The starting design was a 77-residue helical minibinder directed at a NIPSNAP protein from Actinomycetes.

Target sequence: MAALPETPRPADAPERTTFMRRYTLDPALADEFVSFLTKRVIPAREERGFTVESIWLSDGKDELTWFVSRFGDREEFAEAERAWEDSPERAEIFTDAPAYVTGKDLRAVTRLS

Starting binder: DELIEEYAREEGMSEEEVREMLRRYAREYVERYRILGLEMSEEEAEAELMRKARREYKGGSAARAMANLAQYYLPGI

Modelled complex:
Amino acid sequence: MAALPETPRPADAPERTTFMRRYTLDPALADEFVSFLTKRVIPAREERGFTVESIWLSDGKDELTWFVSRFGDREEFAEAERAWEDSPERAEIFTDAPAYVTGKDLRAVTRLS
Amino acid sequence: DELIEEYAREEGMSEEEVREMLRRYAREYVERYRILGLEMSEEEAEAELMRKARREYKGGSAARAMANLAQYYLPGI
Repeated sequence: MAALPETPRPADAPERTTFMRRYTLDPALADEFVSFLTKRVIPAREERGFTVESIWLSDGKDELTWFVSRFGDREEFAEAERAWEDSPERAEIFTDAPAYVTGKDLRAVTRLS
Repeated sequence: DELIEEYAREEGMSEEEVREMLRRYAREYVERYRILGLEMSEEEAEAELMRKARREYKGGSAARAMANLAQYYLPGI
């Protein structure tokens, strides 16, 4: 059987794409980073169709993990990510942000529950 | 251009060292987008990162503009 040529059908594929994002943090700045993320970054992403499914901070405050999803396939997620990164709103939000993050990890994930 | 020259001066680096740093950033950016699901060339990624840095540089600091690449755009916050 030939693969689908390029005809996505929203009605028969209500797909949602989710990425796990993990950052290494300076513990002294972790609470400030969480506040920055929840008060500035997350609302702006939500206006662009992202959903923040959950946010987790390690007990030592040196690692934050969050799960960000969006309706659509991976290419649509990447396009939305690129649009977010290009936006003047993002540039404004990060104008004076301190250096919160020293490490990163990114993985596609599937929600099971 | 002016951003690379100013950053090199501010940090005591050669312009080639700054360009090597930017090529490394571009490779990281390509890899993140590949994981997300979008292919781009290293040349395209470098151009995008430079455009973003120049946008940040309008605030008057080359050091801040380049730090923003590493701190916010490479991690994808």

The structures described here were computed, as were the binding outcomes drawn from them; nothing was measured.

The binder's second helix laid Tyr33 along the target helix bearing Ala78, Glu81, Arg82 and Glu85, and set Leu36 against target Phe19, Phe77 and Leu106. Its third helix formed salt bridges with target Arg82 and Asp86. The fourth helix and tail reached a hydrophobic patch, where the terminal Ile77 met target Tyr23, Phe33, Phe94 and Val101. Each mutant was made from the baseline, the best design up to that point.

## Mutant 1

Y33L was predicted to bind about as well as the baseline, which was kept. Tyr33 had hydrogen-bonded to target Glu85 and the backbone of Arg82, whereas leucine only grazed Ala78 and Arg82. Those bonds were apparently dispensable, or were offset as binder Arg32 and Ile35 settled against target Phe19.

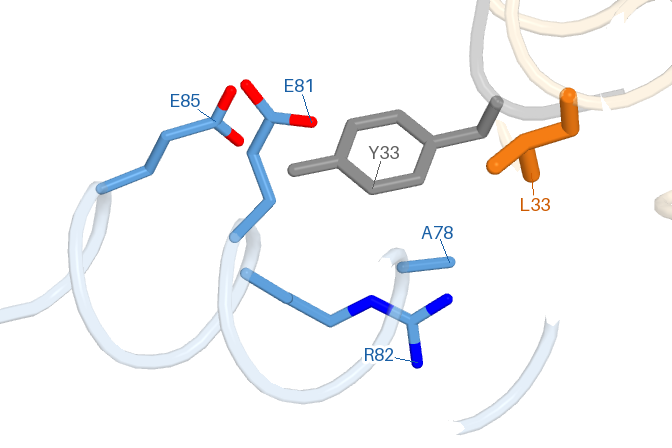
Y33L near Ala78, Glu81, Arg82 and Glu85, with the old side chain gray, the new one orange and target residues blue. Throughout, dashed lines are the polar contacts of just the one model drawn; some don't hold up in repeat predictions, and the text doesn't count them.

## Mutant 2

Carrying E28V, R51H, E56K and Y73R, this mutant performed far worse than the baseline in prediction. It could not be placed reliably on the target. Binder Glu28 and Arg51 had paired with target Lys104 and Asp86, and Tyr73 had hydrogen-bonded to target Arg90. An arginine there might have been repelled, but no single cause was isolated.

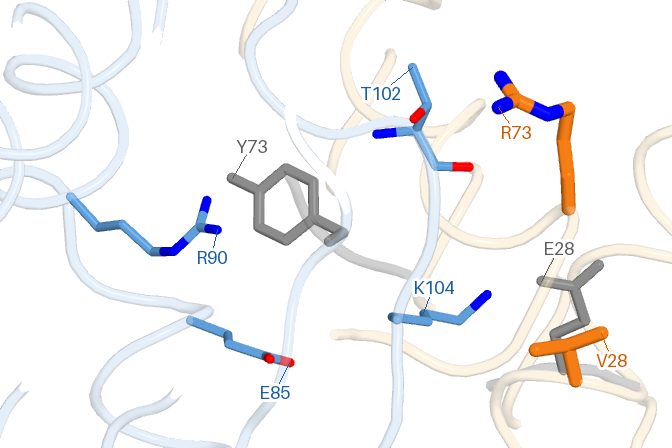
Y73R and E28V, overlaid on the earlier pose, with target Glu85, Arg90 and Lys104.

## Mutant 3

After Y33D, R51N, Y73H and I77Q, the modelled interface was plausibly far less stable. No dependable binding mode emerged. Aspartate would have brought negative charge close to target Glu81 and Glu85, and glutamine a polar amide into the hydrophobic patch. Either could have contributed.

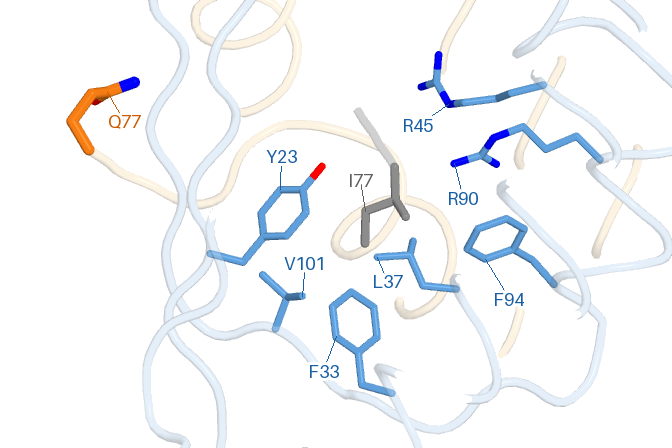
I77Q, overlaid on the earlier pose, among target Tyr23, Phe33, Phe94 and Val101.

## Mutant 4

The L36S mutant was expected to bind more weakly than the baseline. Leucine had touched target Phe19, Phe77, Ala78, Glu81 and Leu106; serine retained only Phe19. The binder's salt bridges to target Arg82 also lapsed. A small polar group probably left this largely nonpolar site underfilled.

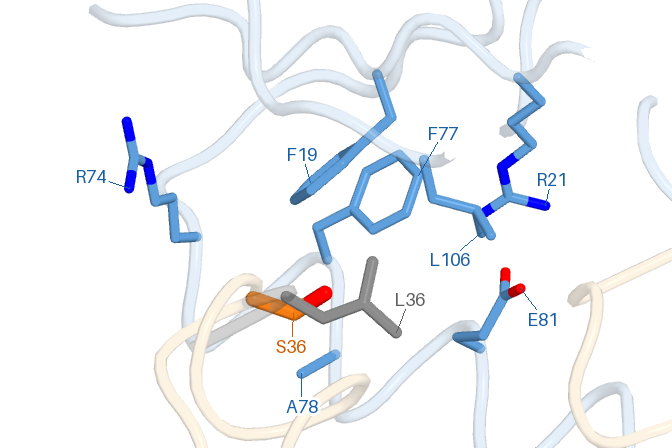
L36S beside target Phe19, Phe77, Ala78 and Leu106.

## Mutant 5

R34H, L36Y, K52E and E56L together fared worse than the baseline in the calculations. Binder Tyr36 kept much of the leucine's packing and hydrogen-bonded to target Glu81, but lost Leu106. Binder position 52, its charge reversed, traded target Asp86 for Arg90. Positions 34 and 56 were peripheral. The new polar contacts evidently did not repay the combined cost.

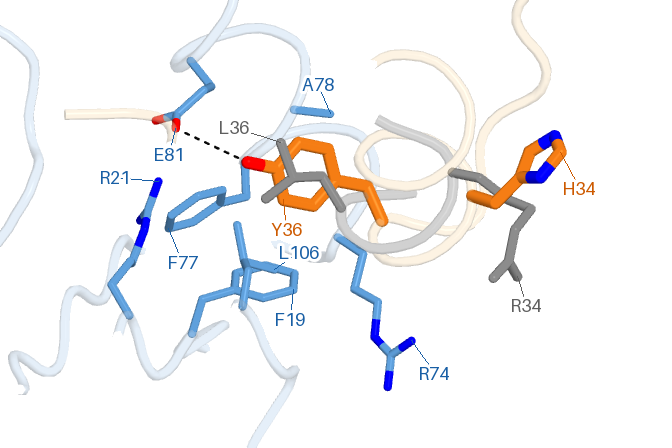
L36Y and R34H with target Phe19, Arg74, Phe77, Glu81 and Leu106.

## Mutant 6

With Y33R and L36R, the computed interface was much less stable, and its geometry was uncertain. Although acidic target residues lay nearby, replacing both packing side chains with flexible, charged ones probably sacrificed too much nonpolar contact.

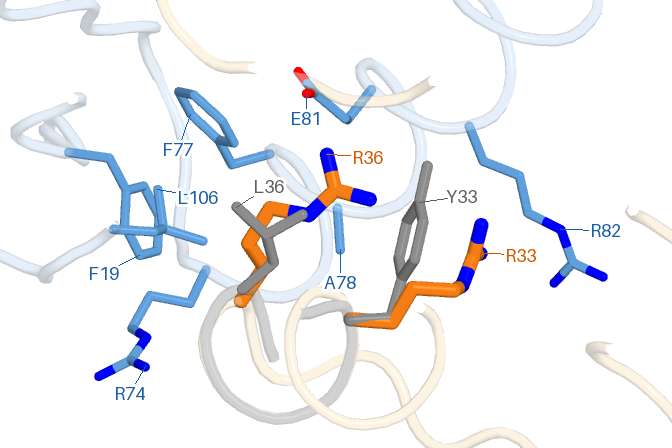
L36R and Y33R, overlaid on the earlier pose, with target Phe19, Phe77, Glu81 and Arg82.

## Mutant 7

Y33W was predicted to bind more tightly and became the baseline. Tryptophan covered the same target residues, Ala78, Glu81, Arg82 and Glu85, without the tyrosine's hydrogen bonds. Binder Gln71 also gained a bond to the backbone of target Val101. Taken with the neutral Y33L result, this suggested that the hydroxyl was unnecessary and that a broader ring could make better use of the helix surface.

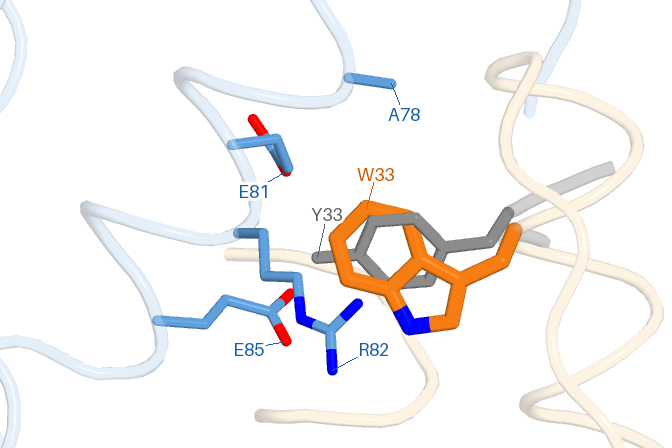
Y33W against target Ala78, Glu81, Arg82 and Glu85.

## Mutant 8

Against the target, the combination of E28K, R32I, E44K and E48D was predicted to perform far worse than the baseline. Binder positions 28 and 32 lost their salt bridges to target Lys104 and Glu85. Lys44 now faced target Arg82 with a like charge, although Asp48 still paired with it. Poorer charge complementarity was the likely explanation.

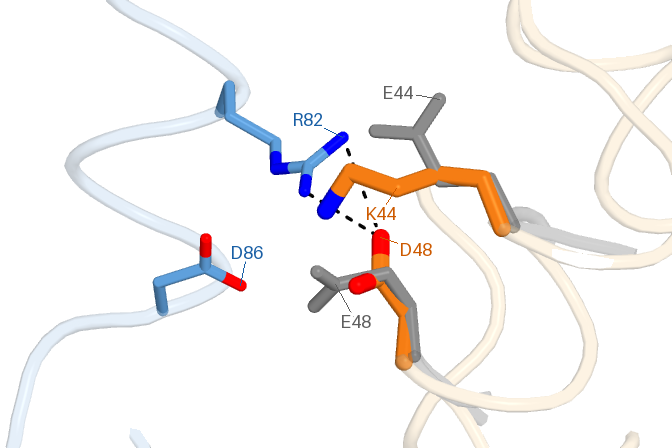
E48D and E44K near target Arg82 and Asp86.

## Mutant 9

L38R, E56L, N68A and L74E left the predicted interface far less stable. The mutant found no convincing placement. Of the replaced residues, only Leu74 had made substantial contact, with target Lys104. Arginine at binder position 38 might have been repelled by target Arg82, but the contacts did not settle the cause.

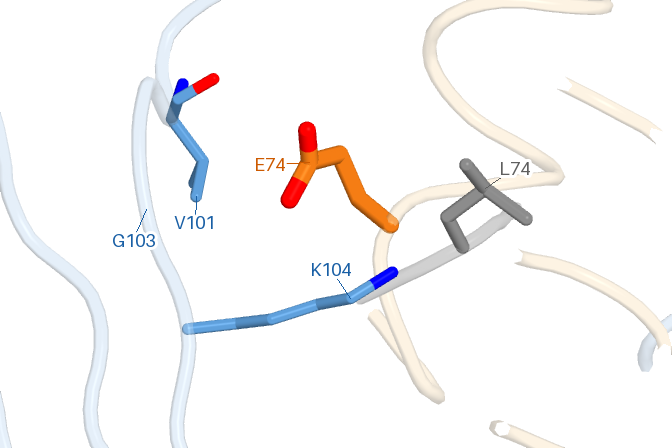
L74E near target Val101, Gly103 and Lys104.

## Mutant 10

The mutant with E48Q, Q71N, Y73H and I77V was modelled as binding much more weakly than the baseline. Binder Gln48 lost the salt bridge to target Arg82, Asn71 the bond to the Val101 backbone, and His73 the hold on Glu85 and Arg90. Val77 stayed in the hydrophobic patch, so the losses around it may have mattered more.

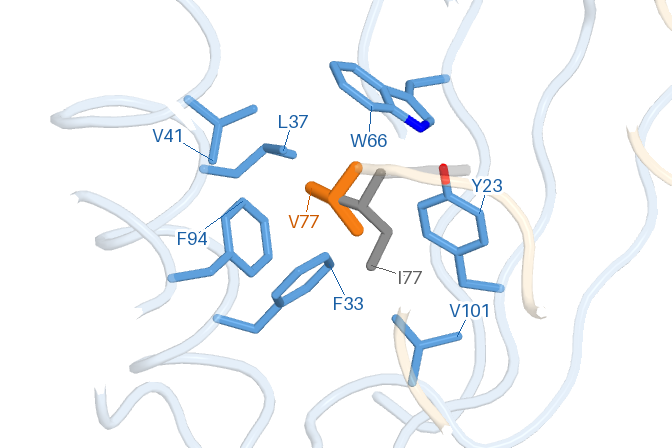
I77V among target Tyr23, Phe33, Val41 and Phe94.

## Mutant 11

Y29M, R55Y, Q71R and L74I performed far below the baseline in prediction. Binder Arg55 had hydrogen-bonded to the backbone of target Glu85, Asp86 and Ser87, a role well suited to a guanidinium group; tyrosine merely rested on Ala91. Met29 and Arg71 also gave up hydrogen bonds, while Ile74 kept contact with target Lys104. The polar losses plausibly added up.

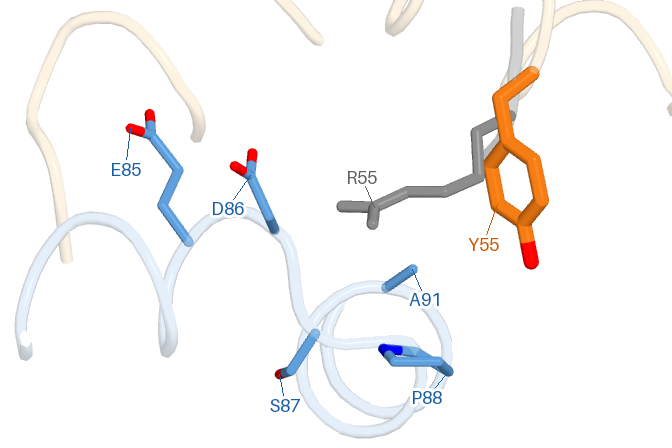
R55Y beside target Glu85, Asp86, Ser87 and Ala91.

## Mutant 12

After L38Y and Y72H, the computed interface was plausibly more stable, and both substitutions entered the baseline. Binder Tyr38 lay against target Arg82, which leucine had only brushed; aromatic rings often associate well with arginine. His72 preserved contact with target Phe94 and shifted a hydrogen bond from the backbone of Pro98 to that of Ala97. Their separate contributions were unknown.

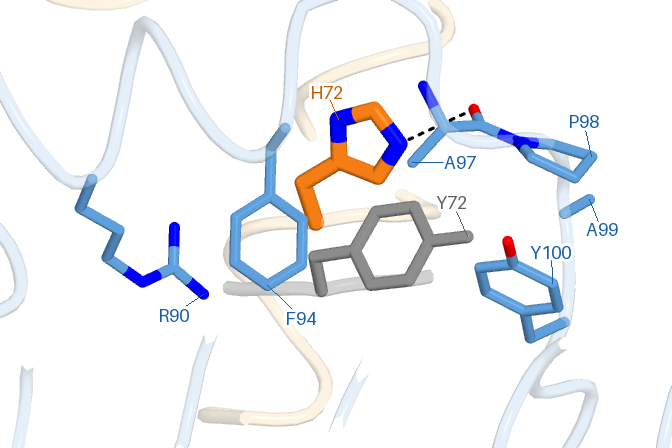
Y72H with target Arg90, Phe94, Ala97 and Pro98.

## Mutant 13

L36R was predicted to bind far more weakly than the baseline. This substitution alone left the complex without a credible arrangement. Leucine had fitted against target Phe19, Phe77 and Leu106, where a charged group would probably have been poorly solvated.

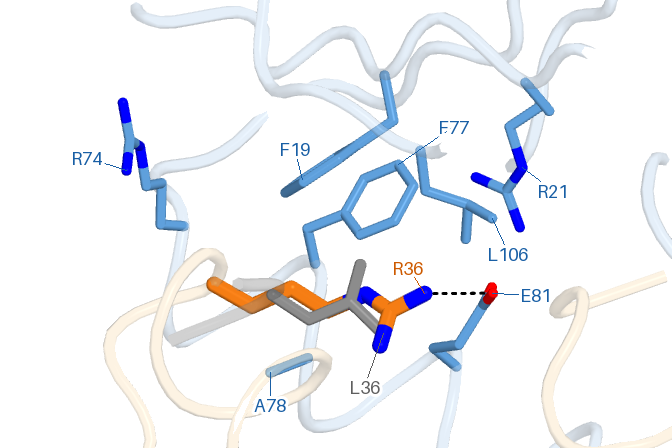
L36R near target Phe19, Phe77 and Leu106.

## Mutant 14

E28W, L36I, R64A and Q71L together did far worse than the baseline in the modelling. Binder Trp28 touched target Lys104 but could not form a salt bridge, and Ile36 lost Phe77 while gaining Ala78 and Glu81. Leu71 still met target Ala99, and position 64 remained unengaged. Binder His72 and Gly76 lost hydrogen bonds, yet these changes hardly explained so large a decline.

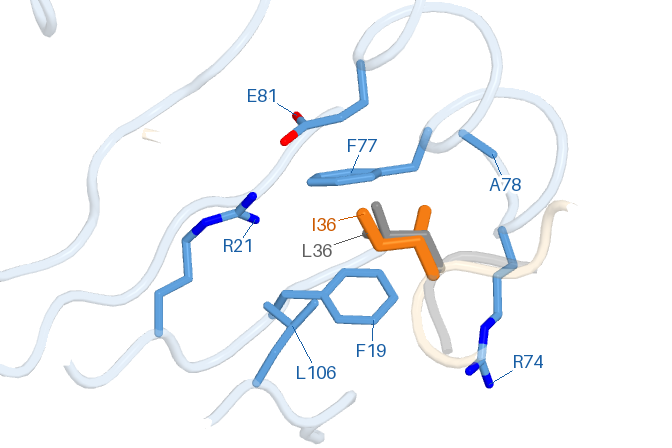
L36I with target Phe19, Phe77, Ala78, Glu81 and Leu106.

## Mutant 15

R32Y made the predicted interface less stable. Arginine had paired with target Glu85 and leaned on Lys104 and Leu106. Tyrosine kept Leu106 and hydrogen-bonded to target Arg21 and Glu81, while binder Trp33 lost contact with Glu85. The neutral bonds apparently did not make up for the ion pair and packing.

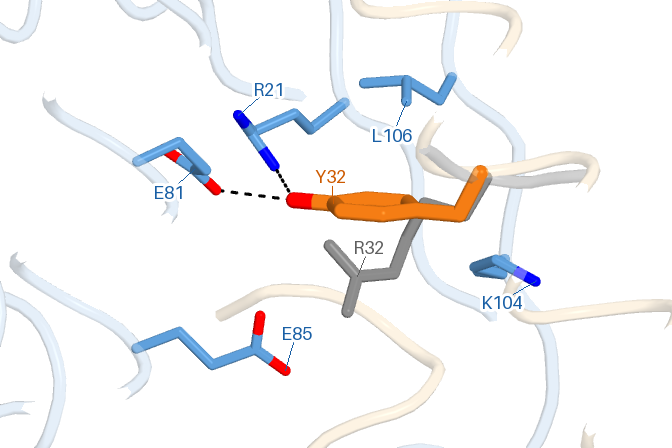
R32Y among target Arg21, Glu81, Glu85, Lys104 and Leu106.

## Mutant 16

With E56H, N68Q, P75I and I77L, binding was predicted to be tighter, and the whole set joined the baseline. Binder positions 56 and 68, previously unengaged, now touched target Ala91 and hydrogen-bonded to the Phe94 backbone, respectively. Ile75 added target Tyr23 to the proline's contact with Val101, and Leu77 stayed against Tyr23, Phe33 and Phe94. The wider footprint may have outweighed the loss of binder Glu28's salt bridge, though no substitution could be credited alone.

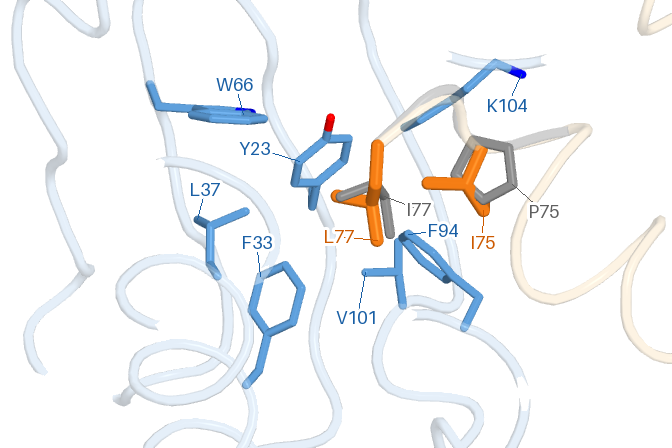
I77L and P75I with target Tyr23, Phe33, Phe94 and Val101.

## Mutant 17

Y38F performed on par with the baseline in prediction and was not adopted. Phenylalanine lay against target Arg82 as tyrosine had, suggesting that the ring made this contact without help from the hydroxyl.

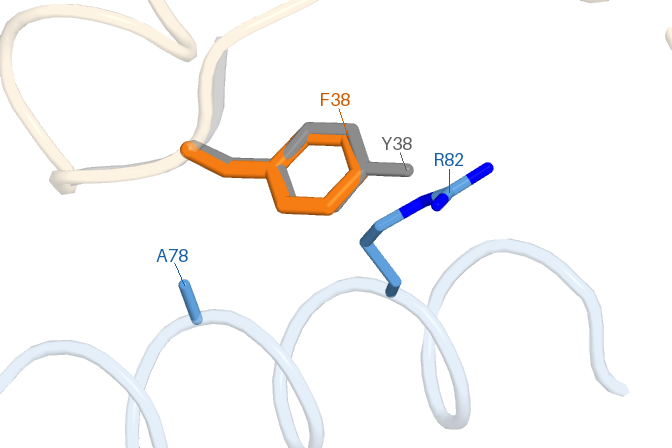
Y38F near target Ala78 and Arg82.

## Mutant 18

Following E48Q and K52S, the modelled interface was plausibly less stable. Binder Glu48 had paired with target Arg82, and Lys52 with Glu85 and Asp86; the neutral replacements made only marginal contact. A new salt bridge from binder Arg55 to target Asp86 seemingly did not compensate, and binder Leu36 also lost packing.

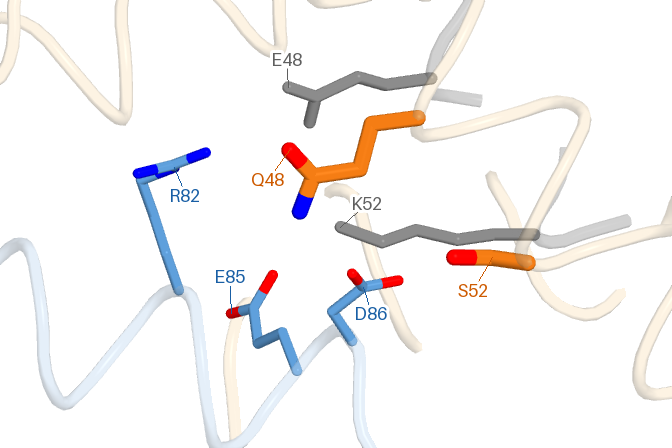
K52S and E48Q near target Arg82, Glu85 and Asp86.

## The resulting design

Mutant 16 was the best design overall, carrying Y33W, L38Y, E56H, N68Q, Y72H, P75I and I77L. It was predicted to bind far better than the starting design, with a confidently modelled interface.

Final sequence: DELIEEYAREEGMSEEEVREMLRRYAREYVERWRILGYEMSEEEAEAELMRKARRHYKGGSAARAMAQLAQHYLIGL

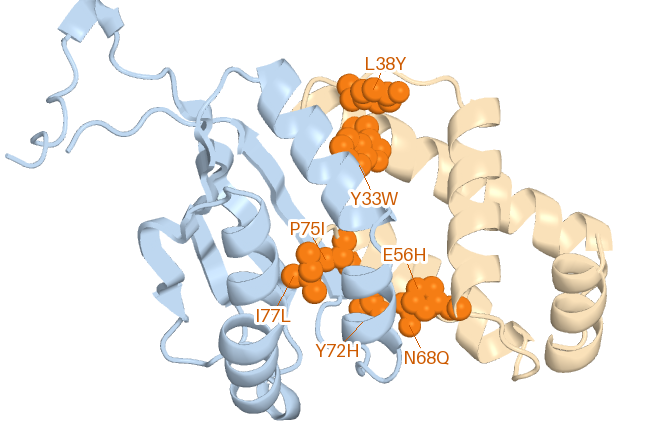
The final complex, with the target pale blue, the binder pale orange and side chains that differ from the start as orange spheres.

The predictions favored nonpolar packing at both ends of a charged target helix. On the binder, they favored leucine at 36 against target Phe19, Phe77 and Leu106, tryptophan at 33 along the helix, and an aromatic ring at 38 against target Arg82. Aliphatic residues at 75 and 77 suited the patch around target Tyr23. His56, Gln68 and His72 helped cover the adjoining surface, although their support came only from combined substitutions.

The favored charges were binder Arg32 and Lys52 facing target Glu85 and Asp86, Glu48 facing target Arg82, and Arg55 bonding to the target backbone. Binder Tyr73 was retained against target Arg90. The clearest things to avoid were a small polar or positively charged residue at 36, and the removal or reversal of charges along the binder's salt-bridged face.